# Shaping a minibinder against a bacterial isochorismatase-like protein

A loop phenylalanine, with proline, leucine and methionine side chains for company, marks a hydrophobic patch on the target, a bacterial isochorismatase-like domain-containing protein. An 80-residue minibinder laid two helices across this patch and the surrounding surface. All structures and binding effects described here were computed, not measured.

Target sequence: MITAIDAKTALVLIDLQKGIVSLPTAHLTSQIVEKSAQLVAAFRSKNLPVIIVNVNPLGAKWTQARVEQSTAPKGEEAIAQAKAAMEQSGFFDIVPEIANITTPDDIFITKNTWNAFYNTVLHDSLQRFGITNIVLAGIATSIGVEGTARAASEHGYNITFAQDAMTDMHLSAHENSVKTIFPRIGEVDDTAAIISMLTQ

Starting binder: GETEQYKKNRKISFKKFKKFKEDAFKQLKQSYLKKLAESSDGEDRERLLKQYLLRAKAMKQFFDYMLSYYTGGDTESDFD

Backbone model:
Amino acid sequence: MITAIDAKTALVLIDLQKGIVSLPTAHLTSQIVEKSAQLVAAFRSKNLPVIIVNVNPLGAKWTQARVEQSTAPKGEEAIAQAKAAMEQSGFFDIVPEIANITTPDDIFITKNTWNAFYNTVLHDSLQRFGITNIVLAGIATSIGVEGTARAASEHGYNITFAQDAMTDMHLSAHENSVKTIFPRIGEVDDTAAIISMLTQ
Amino acid sequence: GETEQYKKNRKISFKKFKKFKEDAFKQLKQSYLKKLAESSDGEDRERLLKQYLLRAKAMKQFFDYMLSYYTGGDTESDFD
């Protein structure tokens, strides 16, 4: 349950892109996208920053590390061909429901890992606006959302989690993040309560 | 209750995933059919076919990887 949102707060939307919203998720992604659009409108109405993050899942060396069940393309040629296939499929593209309500002043970040801060300008961008609080939403709750949240916590940001603007491929993974992890590094509430607090 | 809604949501979402894949392969095929129609050289047409087959194989690998990556190892047969 949220108790406060800092005046210097920014919205960070994780990976609401065509390829990610197409994955088999525990909640309907149309609902996640709708709640995220409501957050964008609220932040816009208060002249607060909006950060739109997408992921290139082939963009970092960690995809080449040993893992138990890897089907990752290996080597430069395979990665280049997989990247071309990703681009051809529209995987990268932010979904129209979000893209159509963005402005040129919004911040667009491509992350290559589970963490939107890692080797990106996210921290520098937030610091330029004097941001002390982020409102976090997107897909997947236990992957890109939680990975970004843990990094934001290490940077000292207050974190507000819009739990109904998130989903995961497994309901149990989503619930572990929301119920076990997020309350230890921030505050969790529904989009409606967050918007109510922002627009007081 | 919630377990049944979760299973229903996953089925709907998996249908969306299959549709996204189908559209991607259809778009790839149509892009190469257009290139073939514009070609007047048999060697160029053979090169285009090889490129198409290579790209289609890479696209399949990519979608298999993305499903496995985000689900922690699931394959399409896990949703049958």

Each variant made two edits to the current lead, the best binder so far, beginning with the starting design. Edits were carried forward only when a variant became the lead.

## 1. L28H and Y65V

With L28H and Y65V, predicted affinity was lower. On binder helix 2, Y65 had lain against target L58, T71, A72 and P73, whereas valine reached only T71 and A72. Binder position 28 hardly met the target in either form, so the lost ring was the likelier cause.

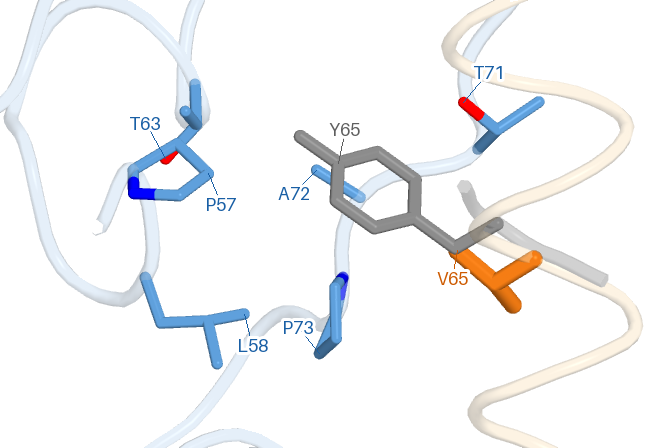
Y65V among target L58, T71, A72 and P73, with the old side chain gray, the new one orange and target residues blue. Each close-up shows one of several predicted models, with close polar atoms joined by dashes; the text follows the consensus of the predictions, so the two can differ.

## 2. Y6A and R55Y

Y6A with R55Y left predicted affinity about the same. On helix 1, alanine still touched target A26 and L171, suggesting that the tyrosine ring was dispensable. On helix 2, Y55 only grazed target A84 and A85, where arginine had packed.

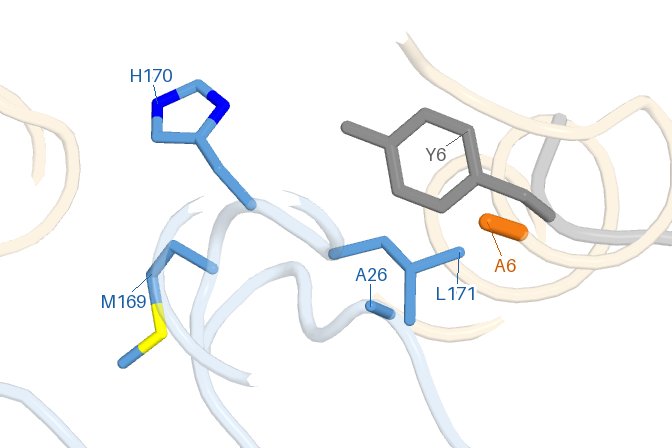
Y6A beside target A26 and L171.

## 3. I12E and M66I

The I12E and M66I variant came out level in the prediction. Glutamate gave up the hydrophobic contact between binder position 12 and target L28. Isoleucine at 66 kept target P57 and F91 and added L23, so the changes may have been minor or offsetting.

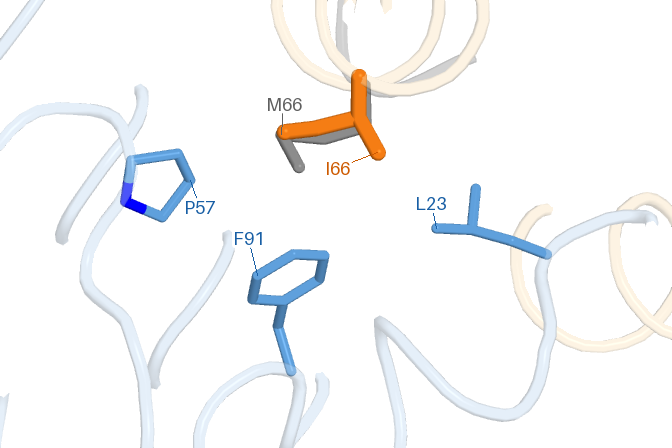
M66I with target L23, P57 and F91.

## 4. K16W and M59Y

K16W and M59Y made no clear difference to predicted affinity. Binder position 16 traded a hydrogen bond to target T29 for packing against target L28. Tyrosine at 59 stayed against target A85 and hydrogen-bonded to Q88, which methionine had simply rested on.

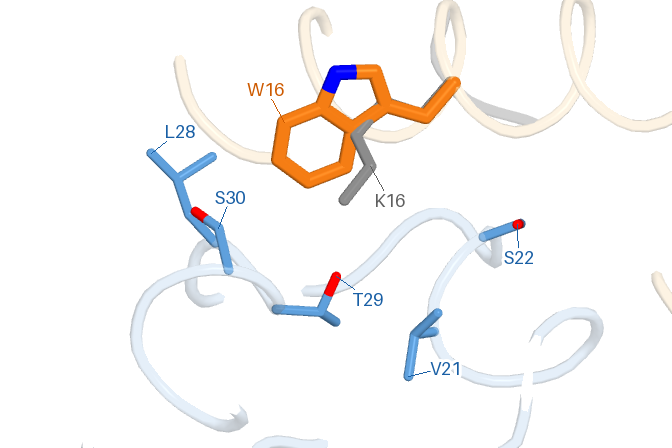
K16W near target L28 and T29.

## 5. F62I and L67Y

Predicted affinity held steady with F62I and L67Y, both on helix 2. Isoleucine kept target M86 and exchanged target F91 for L58, suggesting that another hydrophobic side chain could stand in for the ring. Tyrosine at 67 met target P24, as leucine had.

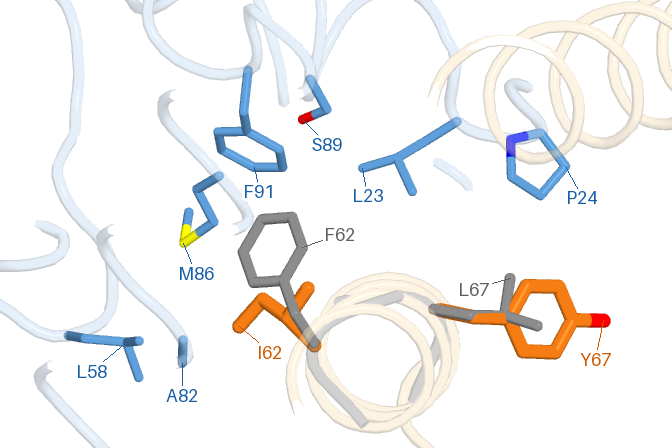
F62I and L67Y with target P24, L58, M86 and F91.

## 6. Y65W and D74E

Y65W with D74E came out ahead in the prediction and became the current lead. Tryptophan retained target L58, T71, A72 and P73 and also reached P57, while binder loop position 74 only brushed target H170 before and after. The broader ring probably covered these largely nonpolar loop residues better, although neither edit was tested alone.

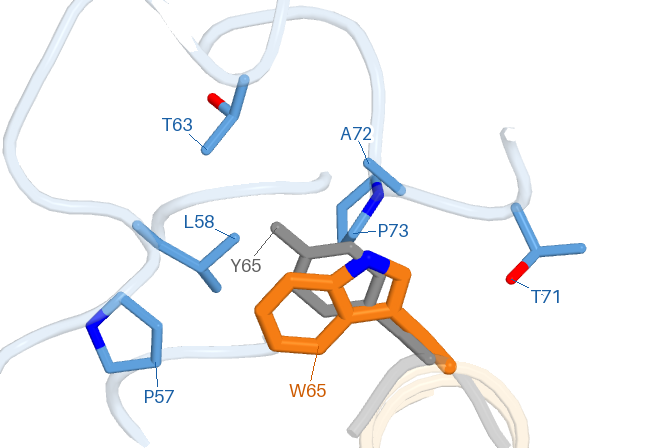
Y65W among target P57, L58, T71, A72 and P73.

## 7. Y6S and R10K

Y6S and R10K together left predicted affinity essentially unchanged. Serine kept target L171 but lost A26 and H27. On the same helix, lysine preserved arginine's hydrogen bond to the target M169 backbone and replaced the one to P24 with bonds to T25 and H170.

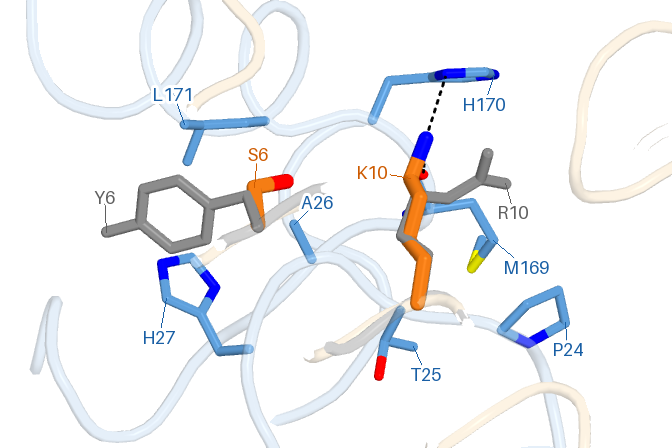
R10K and Y6S near target T25, M169, H170 and L171.

## 8. N9L and M66S

The prediction did not separate N9L with M66S from the current lead. Leucine stayed on target L28 but could not make asparagine's hydrogen bond to the A26 backbone. Serine largely withdrew from target L23 and F91, yet binder F20 gained contact with that phenylalanine, perhaps compensating.

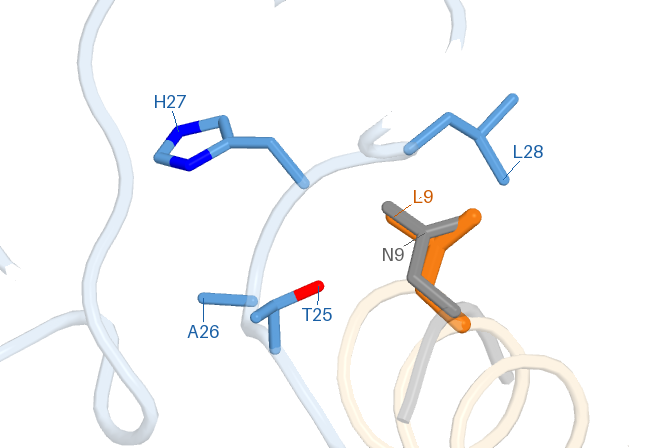
N9L beside target A26, H27 and L28.

## 9. F14I and F62K

Predicted affinity was far lower with F14I and F62K. Binder position 14 only skimmed target P24 either way. At 62, lysine lost target F91 and lay against target L58 and M86, just as the tolerated isoleucine had. The likely problem was therefore its charge, which is costly to remove from water and place among hydrophobic groups.

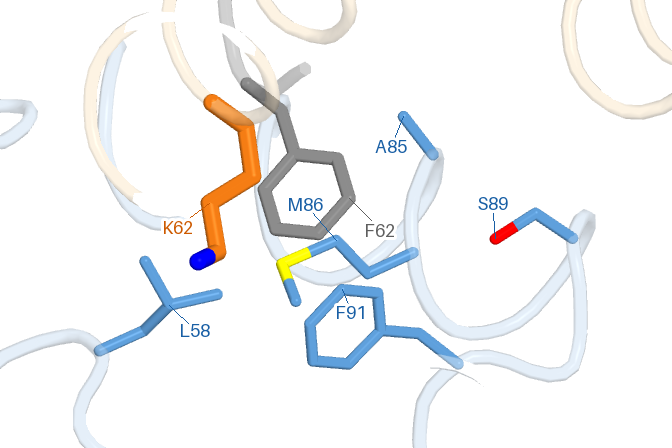
F62K among target L58, M86 and F91.

## 10. R10D and S68N

R10D with S68N came out behind in the prediction. Arginine had hydrogen-bonded to the backbone of target P24 and M169, and the short, negative aspartate side chain could not donate such bonds. That loss plausibly mattered most, since binder position 68 remained at the fringe of target Q69 and T71.

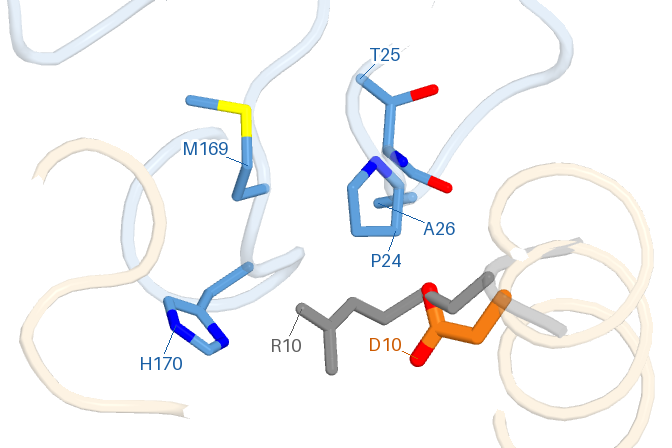
R10D near target P24, T25, A26 and M169.

## 11. A58S and Y69V

A58S and Y69V, both on helix 2, gave similar predicted affinity to the current lead. Serine kept target Q81 and added A82. Valine still met target W62 but lacked tyrosine's hydrogen bond to W114, which thus appeared dispensable in this pairing.

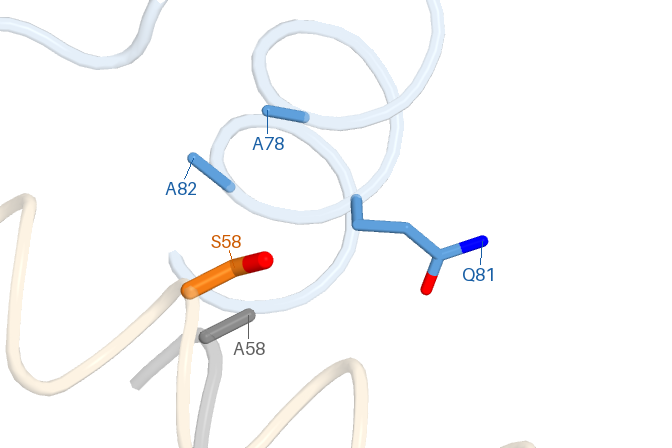
A58S facing target A78, Q81 and A82.

## 12. R10Y and Y70S

R10Y with Y70S finished level in the prediction. Tyrosine at 10 spread over target P24, T25, A26 and M169 and hydrogen-bonded to the M169 and L171 backbones. Serine at 70 lost target I20 and L23, keeping only M169. A gain at one position may have masked a loss at the other.

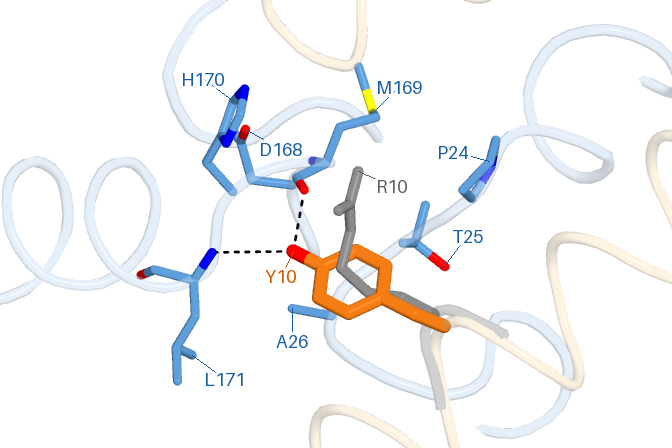
R10Y with target P24, T25, A26, M169 and L171.

## 13. R55M and A58G

Predicted affinity scarcely moved with R55M and A58G. Methionine stayed against target A84 but dropped arginine's hydrogen bond to Q81, and glycine gave up most of alanine's contact with the same glutamine. These contacts with the target helix seemed to contribute little.

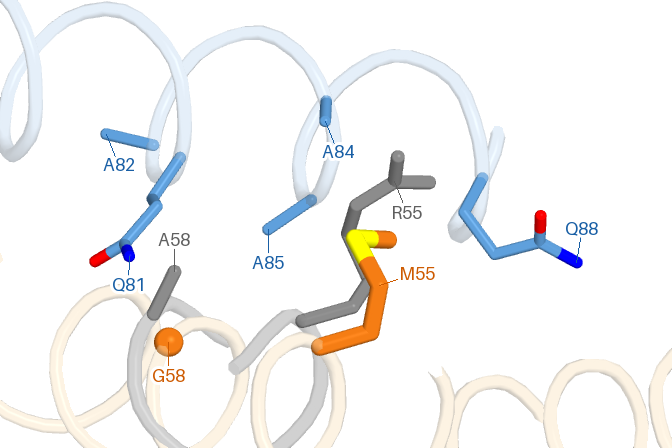
R55M and A58G opposite target Q81, A84 and A85.

## 14. Y6S and G72Q

With Y6S and G72Q, predicted affinity was higher, and both edits entered the current lead. Serine kept target A26 and L171 while losing H27, and binder E2 now packed against target H170 and L171 and hydrogen-bonded to the L171 backbone. Binder loop position 72 still only grazed target Q69. Because Y6S had brought no gain alongside R10K, the contacts did not settle the cause.

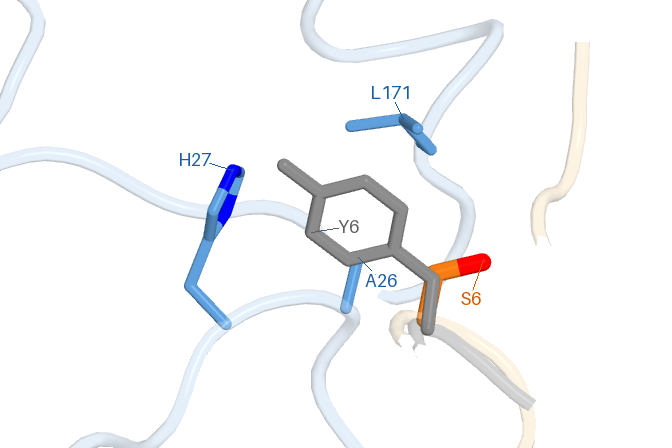
Y6S beside target A26, H27 and L171.

## 15. S6W and M59Q

S6W and M59Q roughly tied with the current lead in the prediction. Tryptophan added target H170, but binder E2 lost its contacts with target H170 and L171, possibly an even exchange. Glutamine at 59 kept target A85 and added M86.

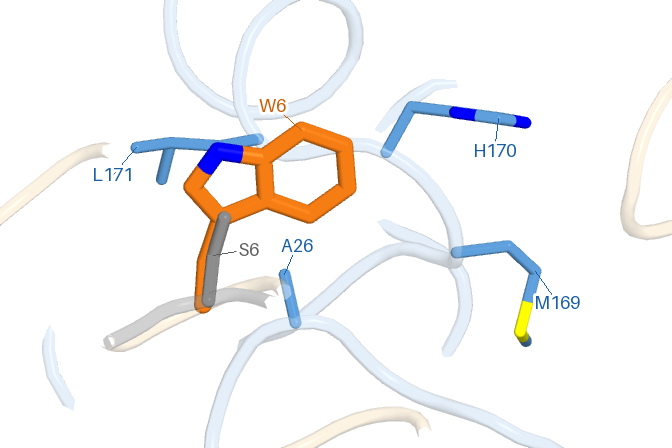
S6W near target A26, H170 and L171.

## 16. A58L and M66I

A58L with M66I came out ahead in the prediction, and both were carried forward. Where alanine had touched only target Q81, leucine spanned A78, Q81 and A82. Isoleucine at 66 kept target F91 but lost P57. Since M66I had earlier appeared in a neutral pair, the likelier contributor was leucine, filling space over the small alanines of the target helix.

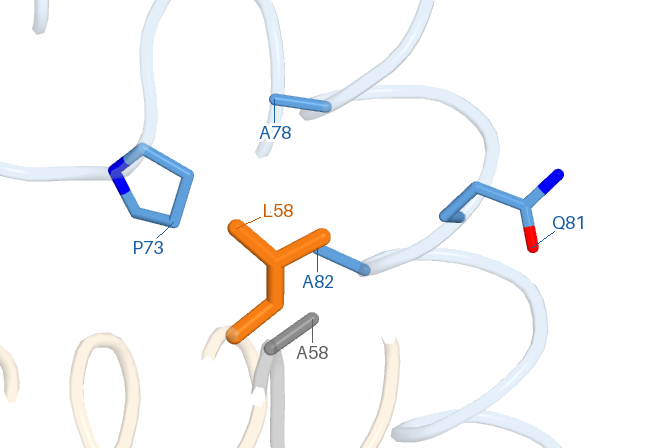
A58L facing target A78, Q81 and A82.

## 17. R10K and I66W

R10K and I66W lowered predicted affinity. Lysine lost hydrogen bonds to target P24 and T25, kept the one to M169 and added H170. Tryptophan reached beyond target F91 to I20, L23 and P57 and bonded to the G19 backbone, so more contacts did not ensure a better result. As R10K had been tolerated before, crowding by the large ring was one possible explanation.

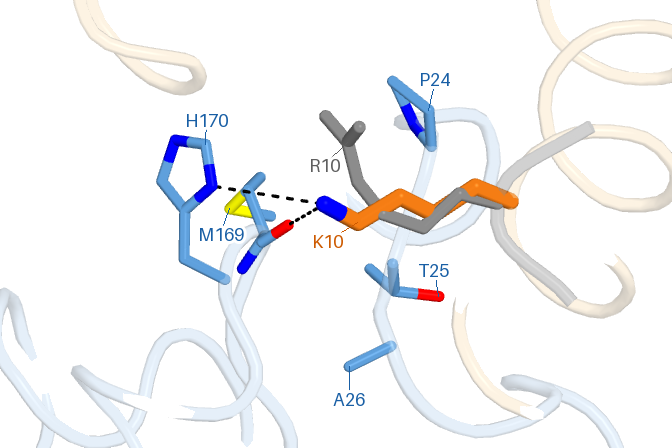
R10K near target P24, T25, M169 and H170.

## The final design

The best design was variant 16, whose predicted affinity was far higher than that of the start and whose interface was modelled with confidence. It carried Y6S, A58L, Y65W, M66I, G72Q and D74E.

Final binder: GETEQSKKNRKISFKKFKKFKEDAFKQLKQSYLKKLAESSDGEDRERLLKQYLLRAKLMKQFFDWILSYYTQGETESDFD

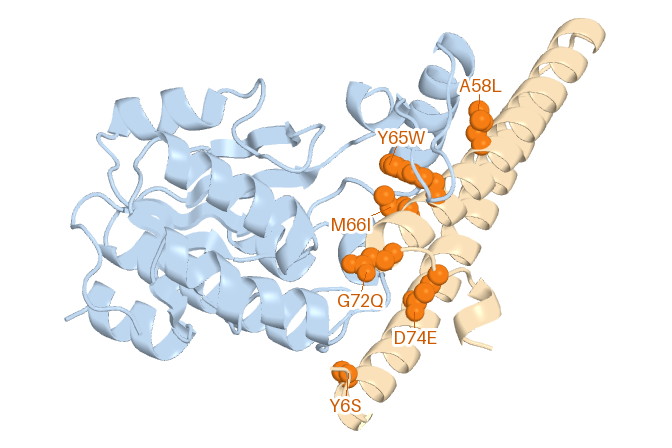
The final complex, with the target pale blue, the binder pale orange and side chains that differ from the start as orange spheres.

## What this target wants from a binder

The predictions favored a hydrophobic face on binder helix 2: leucine at 58 against target A78, Q81 and A82, a nonpolar side chain at 62 beside target M86, and a broad aromatic ring at 65 against the target loops bearing P57 and T71. Binder Y69 and Y70 extended this face, although each could be shortened within a neutral pair.

On helix 1, binder F17 and F20 packed around target S22, and the predictions favored a long hydrogen-bond donor at 10 that reached the target M169 backbone. Position 6 accepted both small and large side chains.

The substitutions to avoid, inferred from paired edits, were aspartate at 10, valine at 65, possibly tryptophan at 66 and, above all, lysine at 62.